# Side-chain replacements in a nanobody against a phage-related protein

The target is a phage-related protein from Pseudomonadota: MKKISAHFFKTDSGNQPVKEWLLMLGDPDKKIIGQDIKSIEFGWPRDYQPPTLVKNLHGKVNEVRSNISDGRIARVLFAVIDQKMVLLHGFVKKSQKTPKADLDLAKSRLRDYERG

The starting nanobody, numbered sequentially rather than by an antibody scheme: QVQLVESGGGLVQAGGSLRLSCAASGRINDNYMVGWFRQAPGKERDIVAAIDLSRDITYYADSVKGRFTISRDNAKNTVYLQMNSLKPEDTAVYYCNAINFRYTFESGSQSWGQGTQVTVSS

Co-folded model of the target and the binder:
Amino acid sequence: MKKISAHFFKTDSGNQPVKEWLLMLGDPDKKIIGQDIKSIEFGWPRDYQPPTLVKNLHGKVNEVRSNISDGRIARVLFAVIDQKMVLLHGFVKKSQKTPKADLDLAKSRLRDYERG
Amino acid sequence: QVQLVESGGGLVQAGGSLRLSCAASGRINDNYMVGWFRQAPGKERDIVAAIDLSRDITYYADSVKGRFTISRDNAKNTVYLQMNSLKPEDTAVYYCNAINFRYTFESGSQSWGQGTQVTVSS
């Protein structure tokens, strides 16, 4: 088993928003994000590469930052719970700062996940 | 996708060495991560080592760092696991795994070999 394993957060209605978001991206961008998520799965908590790949945002909520096509940065917010890398929210922004709305959505989904 | 065949397992005394091979049916280059996993009797399958073939980045389980080395030969479409200073605790069936990065989030993204037995005697 990898050190941790990526899992898609599932809403009460059964939707998997990060999975749906990823499938809408072009193949080159999906490849980059896939490589970065695998780096985290195998290297967690500190051996992922590059060392700056992950930023802790708040509490258990972390962000993987992937340099995708056209100078964009894909961001996937996640938490590690019971050796699962739970993928909470994905978005693309050129700004370096994580918007409050995106962070709040990830926090809300984490609370939902932990309640079961 | 790709078919994987492991070889090189066997019986070896503690302190000895073995080299495992994972031969792939198709080209495993820029799009793959290849890993070695092992499963001892009564235990779950655990990561041993992995290599990101697009970036040449390697990963090792703590229990094998400094003793095992993962490497590749692109001309032969083969990934190796050099196992030195073997211990009885390394006894397991060793499996090769390949993950195509382009399909990481889809079913069928992974390929597994059938495994090769490694037995380390005291």

All structures and outcomes here are computed predictions, not measurements, and real binding may differ.

1. With R55→P + F101→Y introduced, the binder's predicted affinity falls sharply. In the starting design, R55 in CDR2 forms a salt bridge with target D36, and F101 in CDR3 rests against target Q35 and K38. The variant has no reliable modelled pose. Proline removes the charge and restricts the backbone, but either replacement could be responsible.

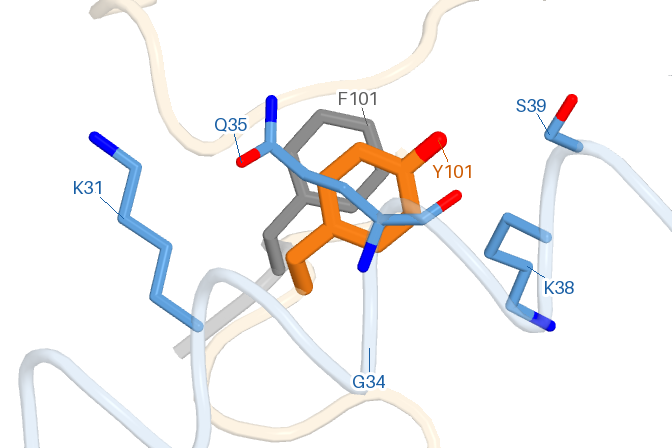
F101→Y overlaid on the earlier pose, with the old side chain gray, the new one orange, and target residues, including Q35 and K38, blue. Each close-up shows one of several predicted models, with close polar atoms joined by dashes; some don't hold up in repeat predictions, and the text doesn't count them.

2. It would seem that I57→Q leaves predicted affinity much lower. I57 in CDR2 lies against target Q49, and with glutamine there the binder cannot be placed with confidence. A flexible polar chain may be a poor substitute for isoleucine's compact nonpolar surface.

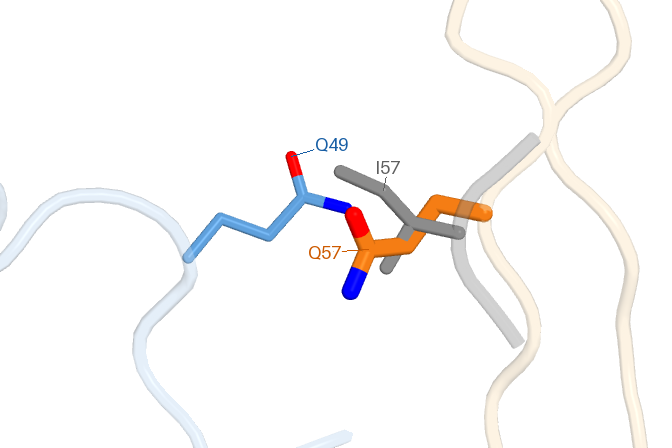
I57→Q beside target Q49.

3. The A50→V + F105→Q variant's modelled affinity is far below that of the current lead, still the starting design. Binder A50 touches target F42, while F105 nestles among target F8, L22, I33, G34 and I37. No dependable pose emerges. An amide probably suits that hydrophobic patch poorly, though valine might also crowd target F42.

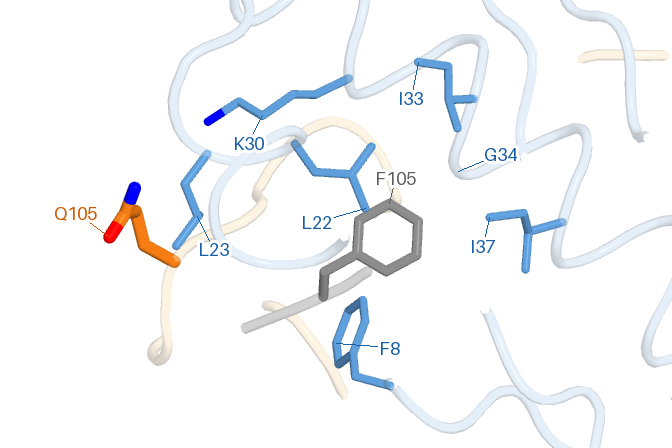
F105→Q overlaid on the earlier pose, among target F8, L22, I33 and I37.

4. With F101→K in place, expected affinity drops steeply. The ring that covers target Q35 and K38 is gone, and the complex becomes uncertain. Lysine plausibly both loses packing and brings a positive charge too near target K38.

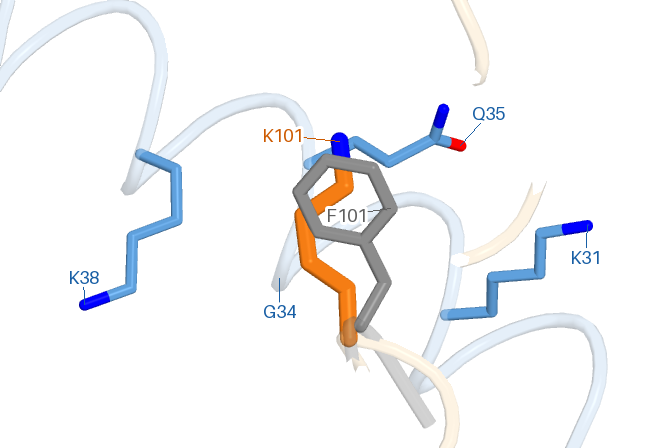
F101→K overlaid on the earlier pose, near target Q35 and K38.

5. S54→M appears to leave computed affinity much lower. The small S54 in CDR2 hydrogen-bonds to target Q35. Methionine removes the hydroxyl and adds bulk, and without a trustworthy pose these two effects cannot be told apart.

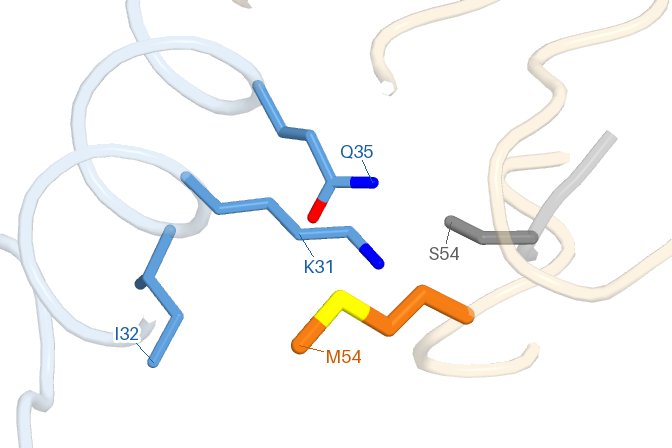
S54→M near target K31, I32 and Q35.

6. Compared with the current lead, I57→T + R102→D has far lower predicted affinity. In the lead, I57 meets target Q49 and R102 lies along target K31. Aspartate near a lysine looks attractive on paper, but the variant yields no convincing pose, and the accompanying threonine obscures the aspartate's own effect.

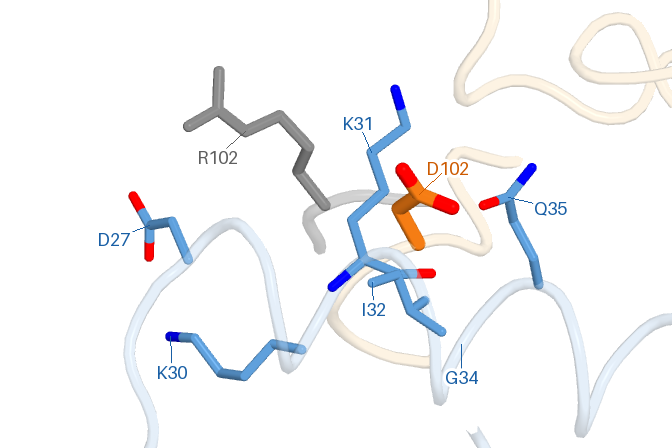
R102→D overlaid on the earlier pose, near target D27, K30 and K31.

7. With F105→I introduced, modelled affinity falls a long way, and the binder's placement becomes unreliable. Isoleucine is still hydrophobic, so the patch around target F8, L22 and I37 seems to need more than greasiness, perhaps the reach and flat shape of a phenyl ring.

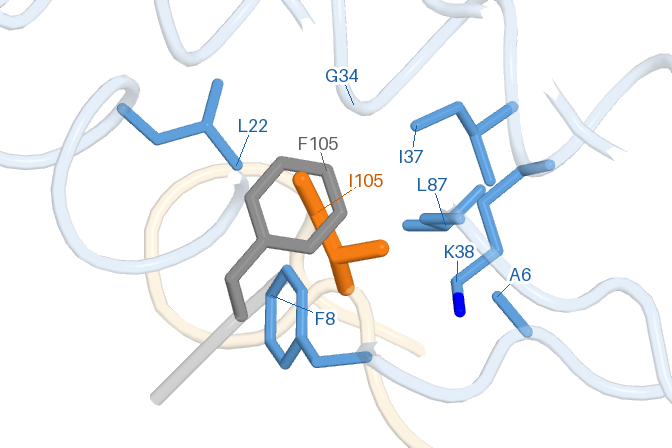
F105→I among target F8, L22, G34 and I37.

8. It would seem that I99→D + R102→M leaves predicted affinity higher. In CDR3, D99 keeps isoleucine's contact with target K38 and adds a salt bridge to it. M102 still touches target K31, now without a like charge, and also reaches target D27. Elsewhere, binder D52 gains a hydrogen bond to target Q35, binder R55 leans on that same glutamine, and framework F37 meets target K2. Better charge matching is a likely explanation, although neither replacement is tested alone. Both carry forward into the new lead.

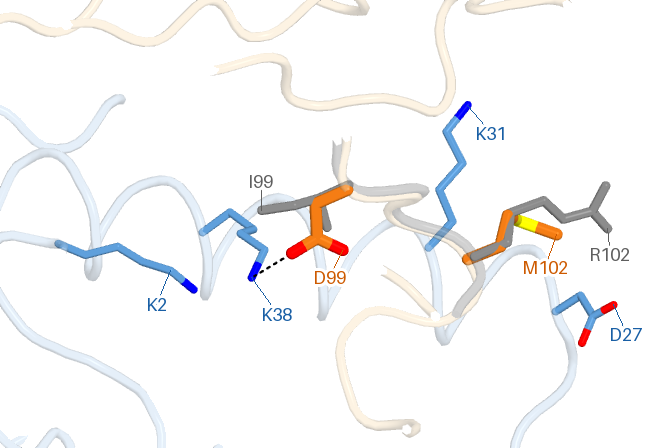
I99→D + R102→M with target D27, K31 and K38.

9. The N31→D + T104→Q variant's expected affinity is higher than the current lead's. In CDR1, D31 turns a hydrogen bond with target K31 into a salt bridge. Q104 retains threonine's packing against target G34 and K38 and adds a hydrogen bond to that glycine's backbone. Binder Y103 gains a hydrogen bond to target D27, while binder D52 loses its bond to target Q35. The new charge, the longer amide or both may help, and the pair is kept.

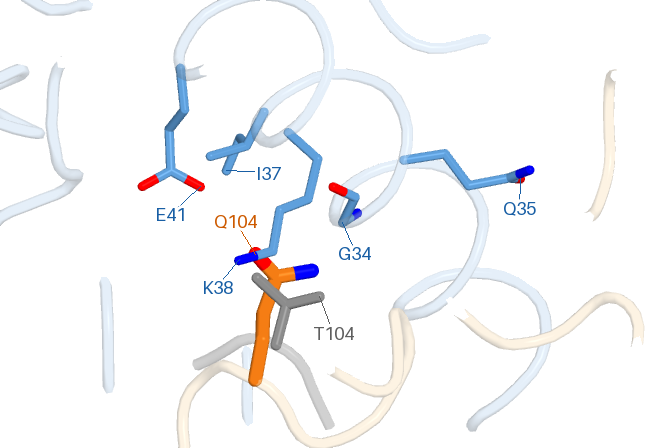
T104→Q beside target G34 and K38.

10. With R55→K + F101→Y introduced, predicted affinity falls sharply. K55 preserves the salt bridge to target D36 but lacks arginine's contact with target Q35. Y101 stays against target Q35 and K38 but loses target K31, which F101 touches in the current lead. The bond from binder Y103 to target D27 also disappears. Even conservative replacements can apparently disturb a close fit.

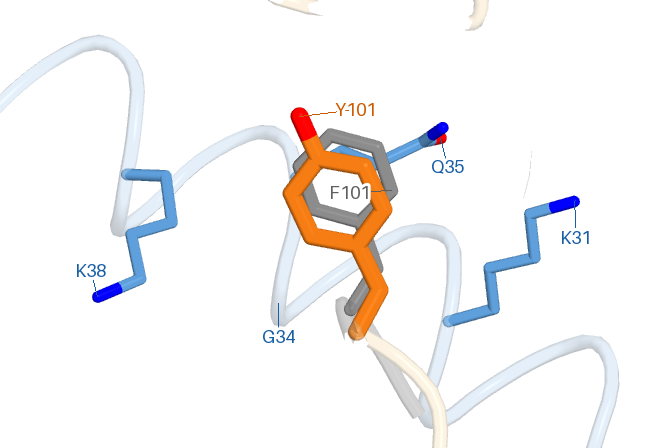
F101→Y near target K31, Q35 and K38.

11. Q104→Y + E106→A seems to leave modelled affinity much lower. Y104 touches target A6, K38 and E41 and hydrogen-bonds to the last, but gives up the backbone bond to target G34. A106 loses glutamate's glancing contacts with target L23 and K30. Binder D46 gains a bond to the backbone of target M1, while binder Y103 loses its bond to target D27. The new contacts apparently cannot make up for the old.

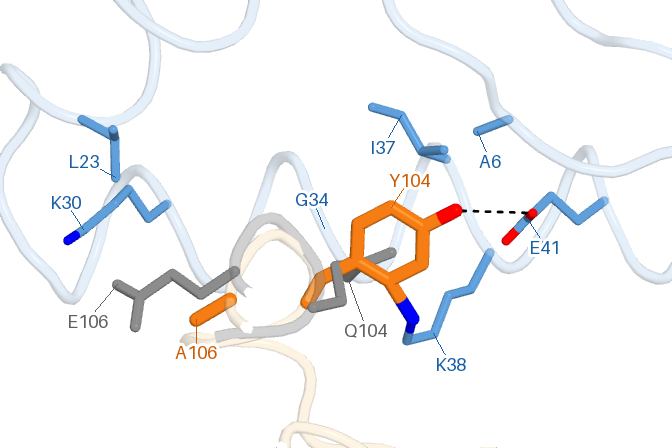
Q104→Y + E106→A with target A6, L23, K30, G34 and E41.

12. The S54→W variant's computed affinity is far below the current lead's. Tryptophan trades serine's hydrogen bond for packing against target K31, I32 and Q35, and binder D52 regains its bond to target Q35. Touching more of the target does not help here, possibly because the large ring fits awkwardly.

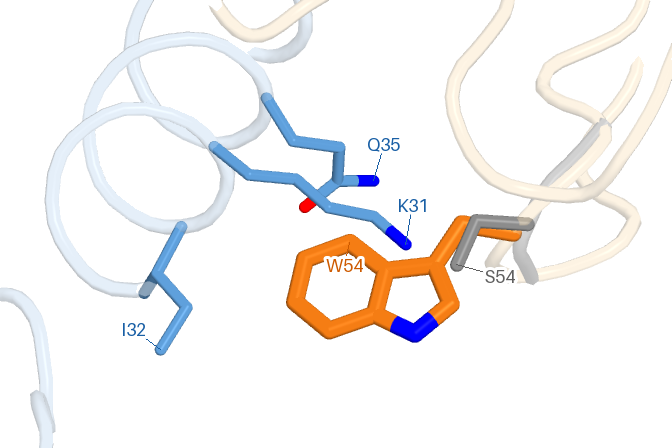
S54→W beside target K31, I32 and Q35.

13. With S54→L in place, predicted affinity drops steeply. Leucine rests against target Q35 without hydrogen-bonding, while binder D52 both touches and bonds to that glutamine. Alongside methionine and tryptophan, this suggests that either added bulk or the missing hydroxyl is costly.

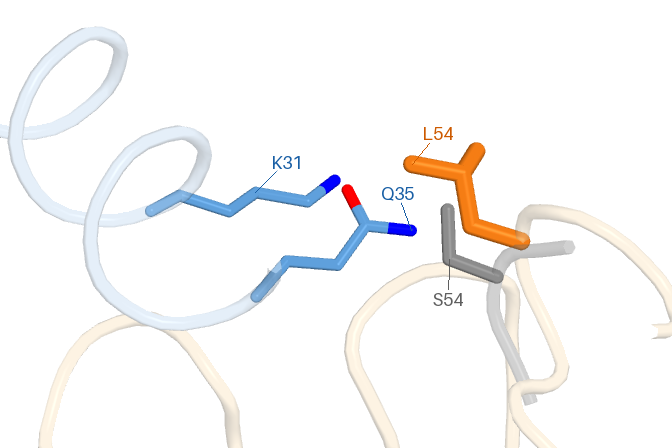
S54→L beside target K31 and Q35.

14. It would seem that I57→F + F101→V leaves expected affinity much lower. F57 still meets target Q49, whereas V101 touches target K31, G34 and Q35 but no longer K38. Binder R55 gains a bond to the backbone of target Q35, yet binder Y59 parts from target G43 and binder Y103 loses its bond to target D27. These scattered changes suggest that both loops shift, with neither replacement singled out.

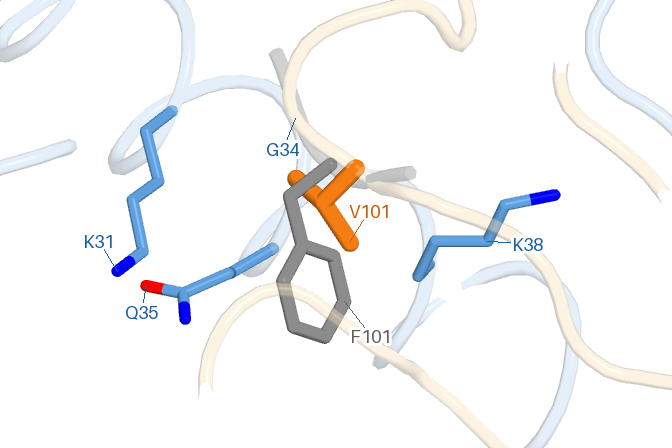
F101→V near target K31, G34, Q35 and K38.

15. Compared with the current lead, Y59→E + D99→G has far lower predicted affinity. Y59 in CDR2 hydrogen-bonds to target S39 and lies against target F42 and G43, while binder D99 pairs with target K38. No credible pose remains, perhaps because two separate anchors are removed together.

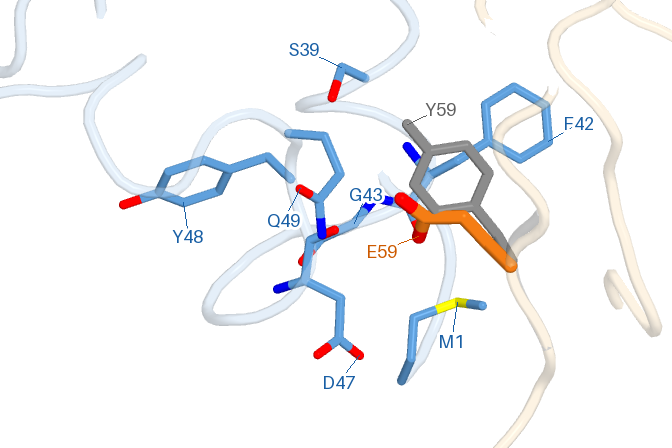
Y59→E overlaid on the earlier pose, near target S39, F42 and G43.

16. With M102→Q + Q104→Y introduced, modelled affinity falls heavily. Q102 keeps contact with target K31 but not D27. Y104 lies against target I37 and K38 without the backbone bond to target G34, and binder Y103 again loses its bond to target D27. Both Y104 variants lack these two bonds, hinting that they matter, though each carries a second replacement.

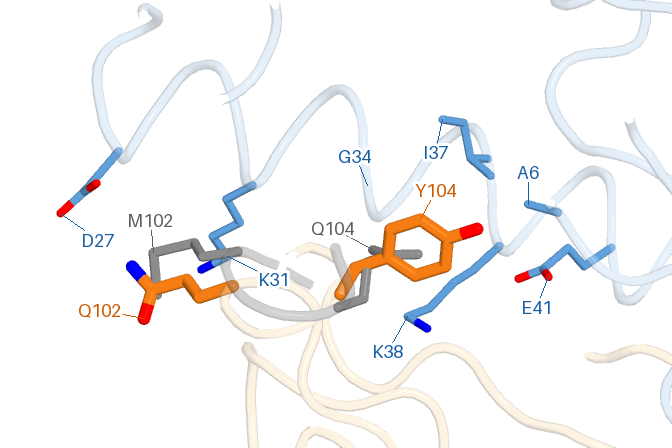
M102→Q + Q104→Y with target D27, K31, G34, I37 and K38.

17. S54→G appears to leave predicted affinity higher, and it joins the current lead. Glycine only grazes target Q35, so serine's hydrogen bond looks dispensable. Binder D52 bonds to that glutamine instead, but it also does so with W54 and L54, so this alone cannot explain the gain. Small size or backbone freedom more plausibly lets the loop settle.

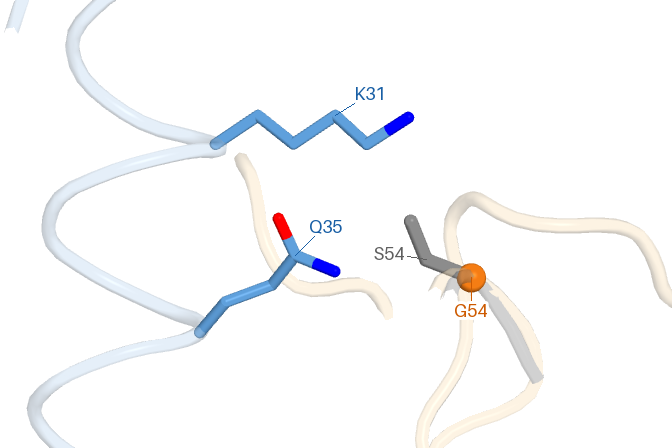
S54→G near target K31 and Q35.

18. The D52→T + F105→W variant's expected affinity is far below the current lead's. In the lead, D52 bonds to target Q35 and F105 sits among target F8, L22, G34 and I37. The variant cannot be positioned reliably. Tryptophan may be too large for the patch, threonine may miss the bond, or both.

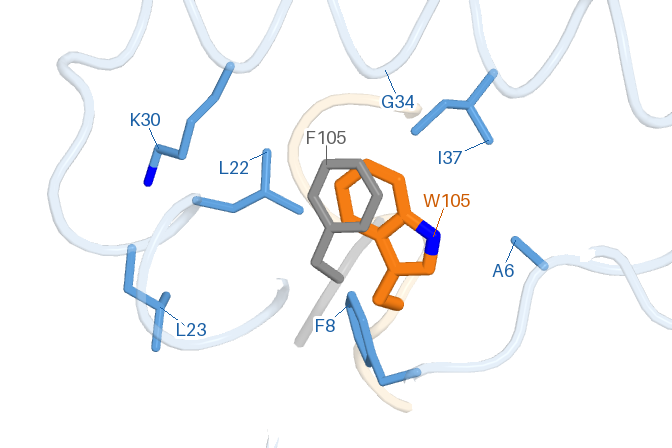
F105→W among target F8, L22, G34 and I37.

The best design overall is variant 17, which carries N31→D + S54→G + I99→D + R102→M + T104→Q. Its interface is modelled with confidence, and its predicted affinity is far above the starting design's.

Its sequence is: QVQLVESGGGLVQAGGSLRLSCAASGRINDDYMVGWFRQAPGKERDIVAAIDLGRDITYYADSVKGRFTISRDNAKNTVYLQMNSLKPEDTAVYYCNADNFMYQFESGSQSWGQGTQVTVSS

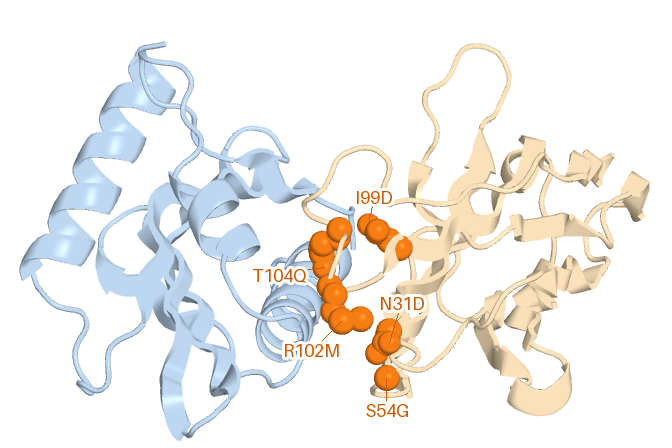
The whole final complex, with the target pale blue, the binder pale orange, and side chains that differ from the start as orange spheres.

The predictions favor a binder that follows the target's helical face from D27 to G43 and complements its charges. Binder D31 and D99 pair with target K31 and K38, while binder R55 and framework K65 pair with target D36 and D47. In CDR3, the favored arrangement has an uncharged M102 beside target K31, with Y103 and Q104 hydrogen-bonding to target D27 and the target G34 backbone. The replacements at binder positions 31, 99, 102 and 104 arrive in pairs, so their individual worth is uncertain.

Shape appears to matter as well. The predictions favor phenylalanine at binder position 101, across target K31, Q35 and K38, and at position 105, in the hydrophobic patch around target F8, L22 and I37. In CDR2 they favor glycine at 54, isoleucine at 57 and, less certainly, tyrosine at 59, which joins binder M33, I47 and A50 around target F42. They argue against bulk at binder position 54, a positive charge at 101, swapping out either phenyl ring, and trading the CDR3 hydrogen bonds for extra contact elsewhere.